The target was a carrier domain-containing protein from Lachnospiraceae.

Target sequence: MKIYDFLLEKFIEMGFQEQELLGKEEFYELNLSSLEKVDLILAIQEKYGVTLELAELESMNIDTLEKYISRRE

Starting antibody Fv, numbered sequentially along each chain: VH: QVQLVQSGAEVKKPGASVKVSCKASGYTFTFRNMHWVRQAPGQGLEWMGRINPRNGGAKYAPRLQDRVTMTRDTSTSTVYMELSSLRSEDTAVYYCASKYRGRDYWGQGTTVTVSS VL: DVVMTQSPLSLPVTLGQPASISCKSSQSLVNSYGITFLNWFQQRPGQSPRRLIYQASDRSPGVPDRFSGSGSGTDFTLKISRVEAEDVGVYYCLQHFNQQPLFGQGTRLEIK

This is the structural model for those sequences.
Amino acid sequence: MKIYDFLLEKFIEMGFQEQELLGKEEFYELNLSSLEKVDLILAIQEKYGVTLELAELESMNIDTLEKYISRRE
Amino acid sequence: QVQLVQSGAEVKKPGASVKVSCKASGYTFTFRNMHWVRQAPGQGLEWMGRINPRNGGAKYAPRLQDRVTMTRDTSTSTVYMELSSLRSEDTAVYYCASKYRGRDYWGQGTTVTVSS
Amino acid sequence: DVVMTQSPLSLPVTLGQPASISCKSSQSLVNSYGITFLNWFQQRPGQSPRRLIYQASDRSPGVPDRFSGSGSGTDFTLKISRVEAEDVGVYYCLQHFNQQPLFGQGTRLEIK
């Protein structure tokens, strides 16, 4: 599974449709709950061994997050 | 179709408060922040703050934080901005704005005039 | 606190000629992951602002390719390759580092 497809799956589980991510909005504009942010960070660490801080996550969009993971896995 | 519709113009005296509404339609209201930006006559844009409609959490510009309050009503998809202790320099057009699918959507603006 | 400085504040331009607007920040707007927190907005007379450029250089949907953004760190430039009559208005940079947006003073573009 590609990193992008994994991330998309996580956002769909949160209730987003793929179309809502096409605008490349930074995550702080998407109003994720604190639990959703933590769950995403933990899922990334479990799958890819990549550590990520909450503040870092909020400044990313799906493309920059994919690149971040790809560079560090 | 995304639309942000604001309440009408207001005339206020110094020391009063004003509450401007912004009704959103065409997207899931709770999934996007709503920002407030004002513009005094002949002046530039000033960011006032934003509210997260999902949980009601707000962040305000430090210059205004003692006087501004932002709230929302999820049942009507409406956000409110209230500015208290009005001064003549608060005379401005007040805009709500949201980002959705790579585009910015702005309300039509609400003129607030503060005069003695 | 971040200070944003635009220059020039007034920019008279002949139709068809290029225009260039500078925006400078008192501190870097690029985070450790290379994300740049600088946008450009256009406000035509009597209209709401419109985002032209995000992340310093990426054009928003529907924005003509005669608009381009460049720069990094603290120094940013918006360029219009050939000014058209519809480009009259005020242009603002906006920084939003640490989710604390701040507009520049604006640059008024006029046709001379």
């Amino acid at each position: 599974m590609k990193i992008y497809d994994f991330l998309l799956e996580k956002f769909i589980e949160m209730g987003f449709q793929e179309q809502e991510l096409l605008g490349k909005e930074e995550f702080y504009e998407l109003n994720l709950s604190s639990l959703e942010k933590v769950d995403l960070i933990l899922a990334i660490q479990e799958k890819y061994g990549v550590t990520l801080e909450l503040a870092e996550l909020e400044s990313m969009n799906i493309d920059t997050l994919e690149k971040y993971i790809s560079r560090r896995e | 179709q995304v639309q942000l519709v604001q309440s009408g113009a207001e005339v206020k005296k110094p020391g009063a408060s004003v509450k401007v509404s912004c009704k959103a339609s065409g997207y899931t209201f709770t999934f996007r922040n709503m920002h407030w930006v004002r513009q005094a006559p002949g002046q530039g844009l000033e960011w006032m703050g934003r509210i997260n409609p999902r949980n009601g959490g707000a962040k305000y510009a430090p210059r205004l934080q003692d006087r501004v309050t932002m709230t929302r009503d999820t049942s009507t998809s409406t956000v409110y901005m209230e500015l208290s202790s009005l001064r003549s320099e608060d005379t401005a057009v007040y805009y709500c704005a949201s980002k959705y699918r790579g585009r910015d959507y702005w309300g039509q603006g609400t003129t607030v005039t503060v005069s003695s | 606190d971040v200070v944003m400085t635009q220059s020039p504040l007034s920019l008279p331009v002949t139709l068809g000629q290029p225009a260039s607007i500078s925006c400078k920040s008192s501190q870097s707007l690029v985070n450790s992951y290379g994300i740049t927190f600088l946008n450009w907005f256009q406000q035509r007379p009597g209209q709401s602002p419109r985002r032209l450029i995000y992340q310093a250089s990426d054009r928003s949907p529907g924005v003509p390719d005669r608009f381009s953004g460049s720069g990094s760190g603290t120094d940013f430039t918006l360029k219009i390759s050939r000014v058209e009559a519809e480009d009259v208005g005020v242009y603002y940079c906006l920084q939003h580092f640490n989710q604390q947006p701040l507009f520049g003073q604006g640059t008024r573009l006029e046709i001379k």

All structures and binding outcomes described here were computed rather than measured.

## Mutant 1

The first mutant combined heavy-chain G102H with light-chain Y33N. The backbone of G102, in CDR-H3, had hydrogen-bonded to target E25, while Y33, in CDR-L1, had lain against target E56, M60 and Y68 and hydrogen-bonded to E56. The predicted effect on binding was strongly unfavorable. No reliable complex emerged, leaving crowding at the glycine and loss of the aromatic ring as possible causes.

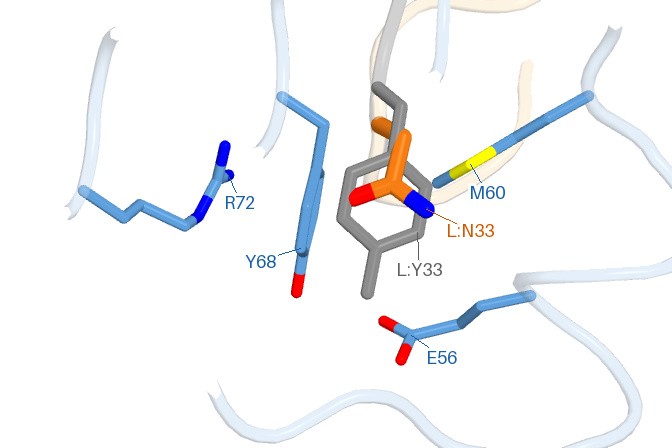
Light-chain Y33N beside target E56, M60 and Y68, with the old side chain gray, the new one orange and target residues blue. Here and below, any dashes link polar atoms that lie close in one sampled model; the text follows the consensus of the predictions, so the two can differ.

## Mutant 2

Light-chain Y33F, I35H and Y54F were introduced into the starting design. Y33 had contacted target E56, M60 and Y68, and neighboring I35 target M60 and T64; framework Y54 had no consistent partner. With these mutations, affinity was predicted to rise sharply, and this mutant became the running best.

F33 kept the ring's packing, suggesting that the hydroxyl was dispensable. H35 hydrogen-bonded to target E26 and lay against N61 and T64, polar surroundings that plausibly suited histidine. F54 met target K24, and heavy-chain R101 gained a hydrogen bond to target Q17. No mutation could be credited individually.

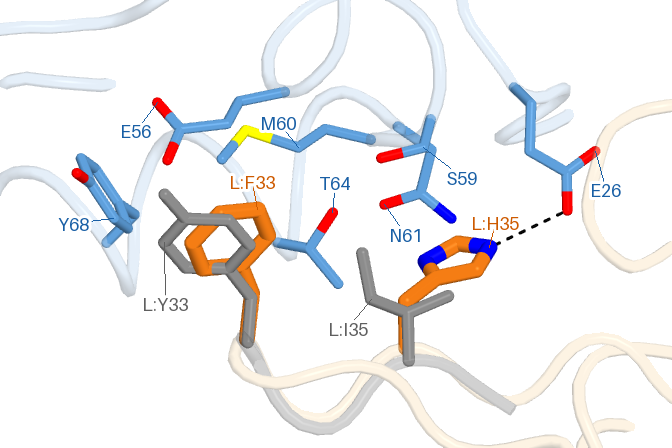
Light-chain Y33F and I35H with target E26, E56, M60, N61, T64 and Y68.

## Mutant 3

Heavy-chain T30N and R32G, both in CDR-H1, accompanied light-chain F33L. T30 and R32 had bonded through their backbones to target N31; R32 had also touched target L30 and hydrogen-bonded to the E20 backbone. F33 had covered target E56, M60 and Y68. The target was expected to find this mutant a much looser partner. Modelling gave no dependable arrangement, so the contributions could not be separated.

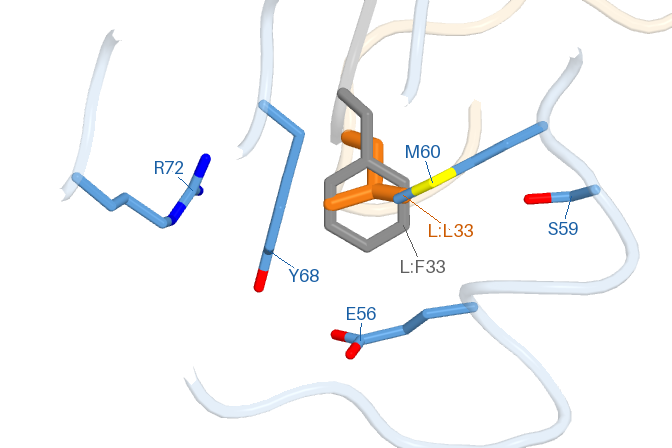
Light-chain F33L near target E56, M60 and Y68.

## Mutant 4

Light-chain F33M replaced the ring facing target E56, M60 and Y68, and light-chain Q99W replaced a CDR-L3 residue resting on target Y28. The pair was computed to be highly unfavorable. M33 lost target M60, while W99 spread across target E26, Y28, E58 and S59, and light-chain H96 lost its hydrogen bond to target Y28. The bulky indole may have disturbed its neighbors, or methionine may have filled the ring's place poorly.

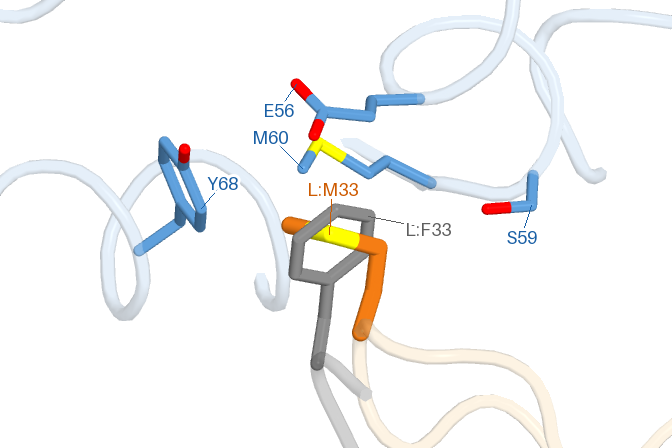
Light-chain F33M with target E56, M60 and Y68.

## Mutant 5

Heavy-chain R32N alone shortened the residue that had engaged target E20, L30 and N31. Modelled affinity fell steeply, and the antibody could not be placed with confidence. Asparagine probably lacked the reach and positive charge that suited arginine to this acidic surface.

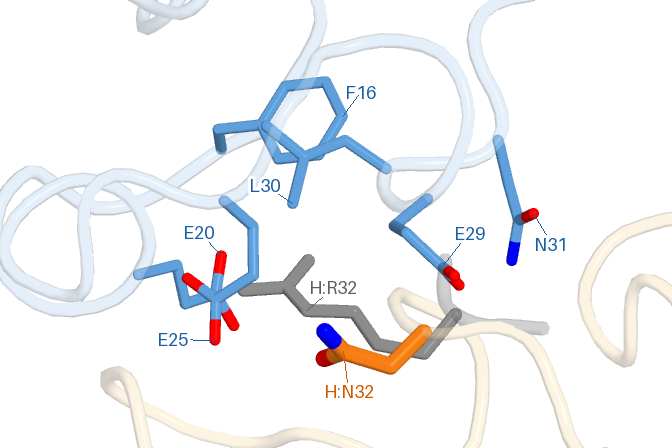
Heavy-chain R32N among target E20, E25, L30 and N31.

## Mutant 6

Heavy-chain R101Y altered a CDR-H3 residue that had touched target Q19 and hydrogen-bonded to Q17 and, through its backbone, to E25. The target was predicted to find this a looser partner. Y101 lay against target Q19 and E20 but kept neither hydrogen bond. A rigid ring may have shifted the loop away from E25.

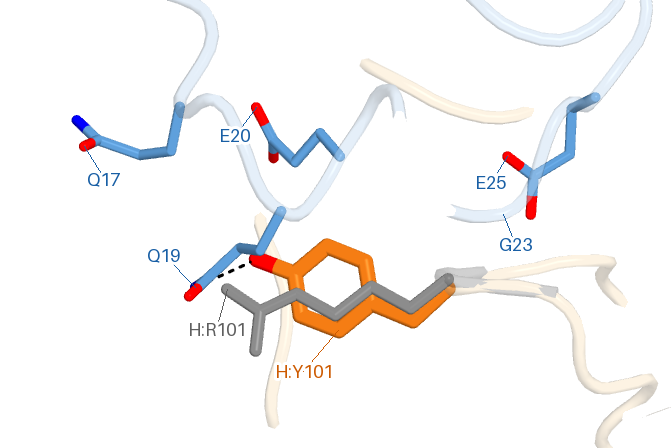
Heavy-chain R101Y with target Q17, Q19, E20 and E25.

## Mutant 7

This mutant carried heavy-chain H35Y, R101N and G102R. H35 had hydrogen-bonded to target E29, R101 had contacted target Q17 and Q19, and the backbones of R101 and G102 had held target E25. The prediction was strongly unfavorable. No trustworthy complex was obtained, although enlarging either H35 or G102 could have disrupted close polar contacts.

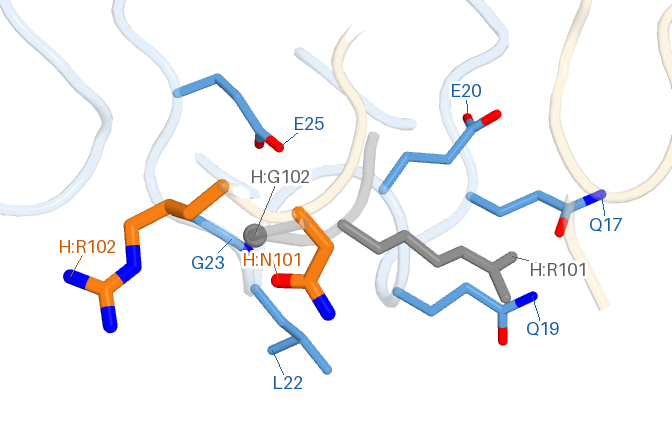
Heavy-chain R101N and G102R near target Q17, Q19 and E25.

## Mutant 8

Heavy-chain G102L added a side chain where glycine's backbone had bonded to target E25. Affinity was expected to drop substantially. L102 instead made a backbone hydrogen bond to target G23 and pressed against G23 and K24, while heavy-chain R101 lost target Q17. The loop seemed to need glycine's small size or flexibility, consistent with the earlier histidine and arginine mutants.

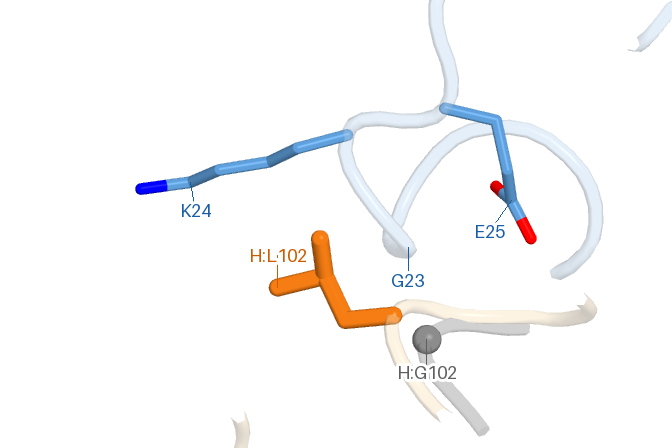
Heavy-chain G102L with target G23, K24 and E25.

## Mutant 9

Heavy-chain R54N, in CDR-H2, replaced an arginine that had formed a salt bridge with target E36, packed against N31 and hydrogen-bonded to its backbone. The mutant was modelled as a far looser partner. N54 made no lasting contact, and heavy-chain F31 and R32 also lost interactions. The long, charged side chain had apparently helped hold the neighboring CDR-H1 against the target.

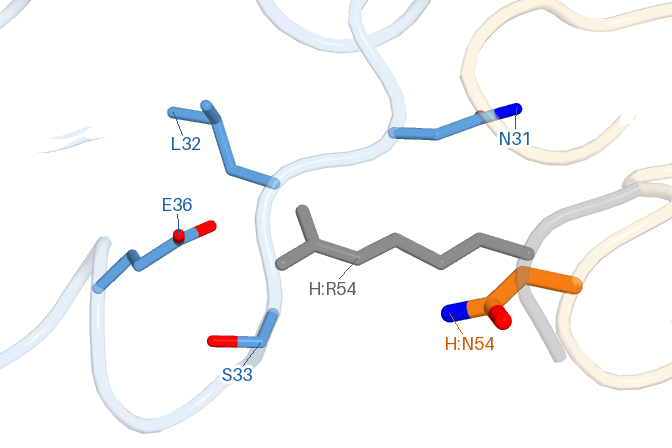
Heavy-chain R54N near target N31, S33 and E36.

## Mutant 10

Heavy-chain F31L was paired with R32N. F31 had rested on target G15 and F16, and R32 had engaged target E20, L30 and N31. The computed effect was markedly unfavorable, with no credible binding geometry. Because R32N alone had behaved similarly, little could be inferred about leucine.

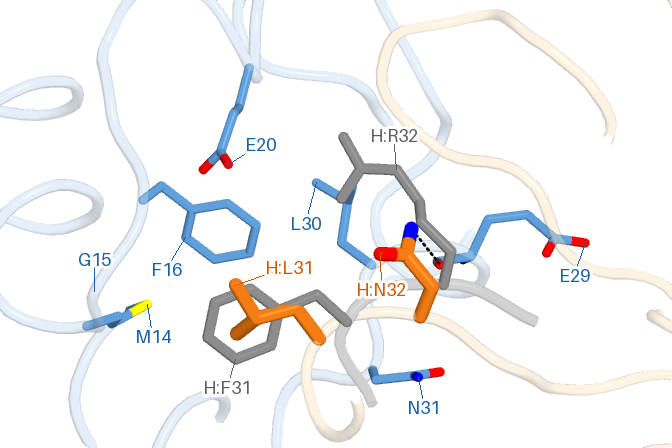
Heavy-chain F31L and R32N with target G15, F16, E20, L30 and N31.

## Mutant 11

Heavy-chain N33L and G102Y were combined. N33, in CDR-H1, had hydrogen-bonded to target E29, N31 and the Y28 backbone, and G102 to target E25. Predicted affinity fell greatly, and the complex was left uncertain. Leucine could not reproduce an amide's hydrogen bonds, but the loss of glycine might have been sufficient by itself.

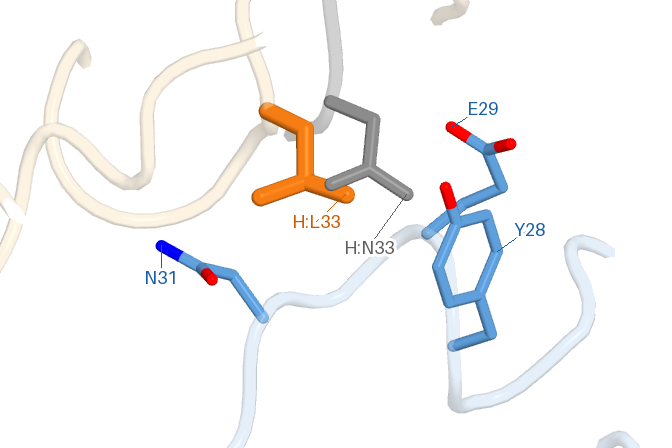
Heavy-chain N33L beside target Y28, E29 and N31.

## Mutant 12

Heavy-chain R32G alone removed the side chain that had reached target E20 and L30. The target was expected to find this a much weaker partner. G32 retained the backbone bond to target N31, and heavy-chain F31 shifted toward target E20, E25 and L30. Together with R32N, this suggested that the arginine side chain itself mattered and that a nearby ring could not replace it.

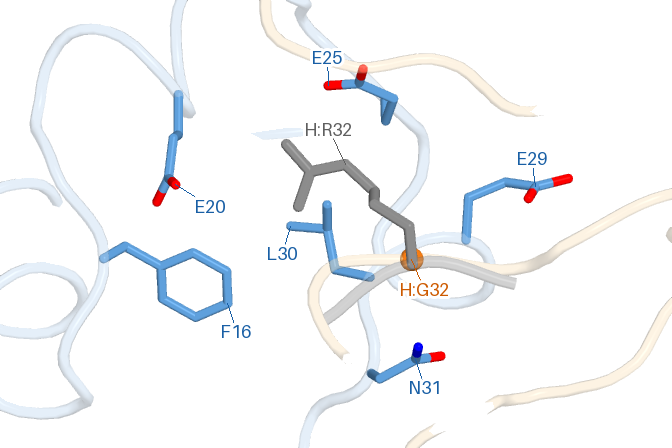
Heavy-chain R32G among target E20, E25, L30 and N31.

## Mutant 13

Heavy-chain F31G removed the ring on target G15 and F16, while heavy-chain R101M replaced the arginine contacting target Q17, Q19 and E25. The predicted effect was favorable, and this mutant became the running best.

G31 only grazed target E29, L30 and N31. M101 lay against target Q19 and E20 and, unlike tyrosine, preserved the backbone bond to E25. Heavy-chain R32 exchanged its bond to the target E20 backbone for a salt bridge with that residue. Extra room or methionine's flexibility may have allowed this, but neither mutation was tested alone.

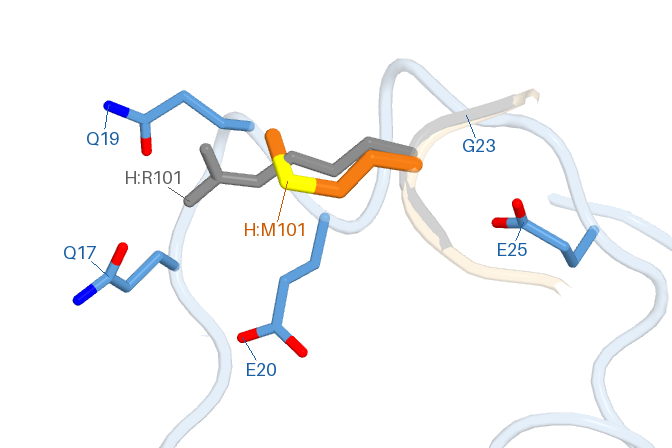
Heavy-chain R101M with target Q17, Q19, E20 and E25.

## Mutant 14

Heavy-chain G31R restored a side chain where glycine had scarcely met target E29, L30 and N31. Affinity was predicted to rise, and the mutant became the running best. R31 formed a salt bridge with target E36, hydrogen-bonded to the M14 and N31 backbones and packed against F16. Arginine probably suited the site by combining a long aliphatic stem with a charged, hydrogen-bonding tip.

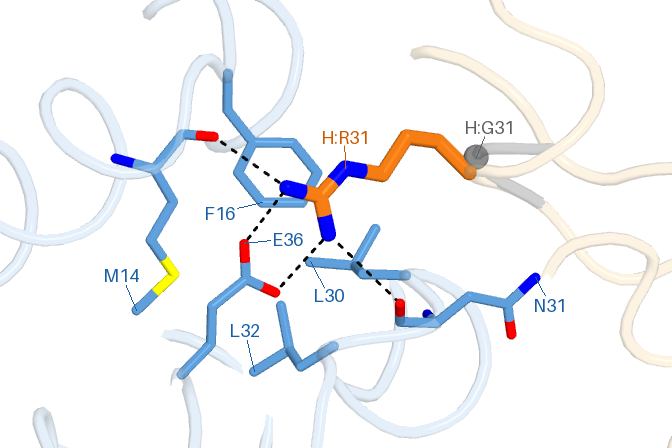
Heavy-chain G31R with target M14, F16, N31 and E36.

## Mutant 15

Heavy-chain P53E accompanied light-chain F33M and H96I. P53, in CDR-H2, had only brushed target N31; F33 had covered target E56, S59, M60, T64 and Y68; and H96, in CDR-L3, had touched target E26 and hydrogen-bonded to Y28. The mutant was computed to be a much looser partner.

E53 remained peripheral, M33 lost target S59 and T64, and I96 made little contact. Reduced packing, the lost hydrogen bond and added negative charge near an acidic surface could each have contributed.

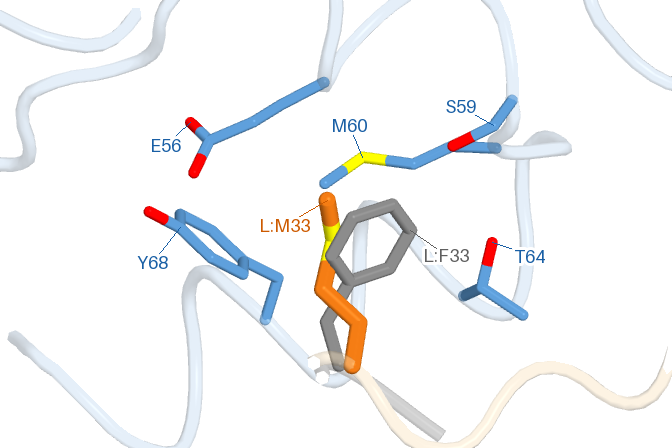
Light-chain F33M with target E56, S59, M60, T64 and Y68.

## What the predictions favored

Mutant 14 was the best overall, with a confidently modelled interface and much stronger predicted binding than the start. It carried heavy-chain F31R and R101M and light-chain Y33F, I35H and Y54F.

Final sequence: VH: QVQLVQSGAEVKKPGASVKVSCKASGYTFTRRNMHWVRQAPGQGLEWMGRINPRNGGAKYAPRLQDRVTMTRDTSTSTVYMELSSLRSEDTAVYYCASKYMGRDYWGQGTTVTVSS VL: DVVMTQSPLSLPVTLGQPASISCKSSQSLVNSFGHTFLNWFQQRPGQSPRRLIFQASDRSPGVPDRFSGSGSGTDFTLKISRVEAEDVGVYYCLQHFNQQPLFGQGTRLEIK

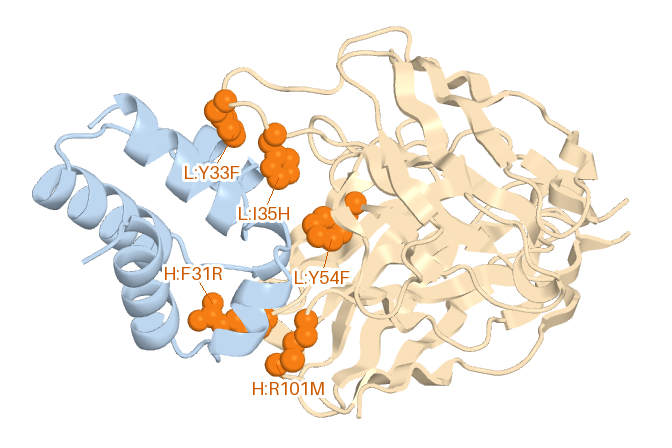
The final complex, with the target pale blue, the binder pale orange and side chains differing from the start as orange spheres.

The predictions favored long, positive side chains facing the target's glutamates: heavy-chain R31 and R54 at E36, and R32 at E20 and E25. Heavy-chain N33 and H35 supplied hydrogen bonds to target E29. In CDR-H3, flexible M101 and small G102 accompanied backbone bonding to target E25.

On the light chain, the preferred combination placed an aromatic ring at position 33 over target M60 and Y68, histidines at 35 and 96 near target E26, and F54 against target K24, although these preferences rested on combined mutations.

The clearest changes to avoid were shortening heavy-chain R32 or R54, adding bulk at heavy-chain G102 and placing tyrosine at heavy-chain 101. Every mutant lacking the light-chain ring at 33 also fared poorly in the predictions, though always alongside other mutations.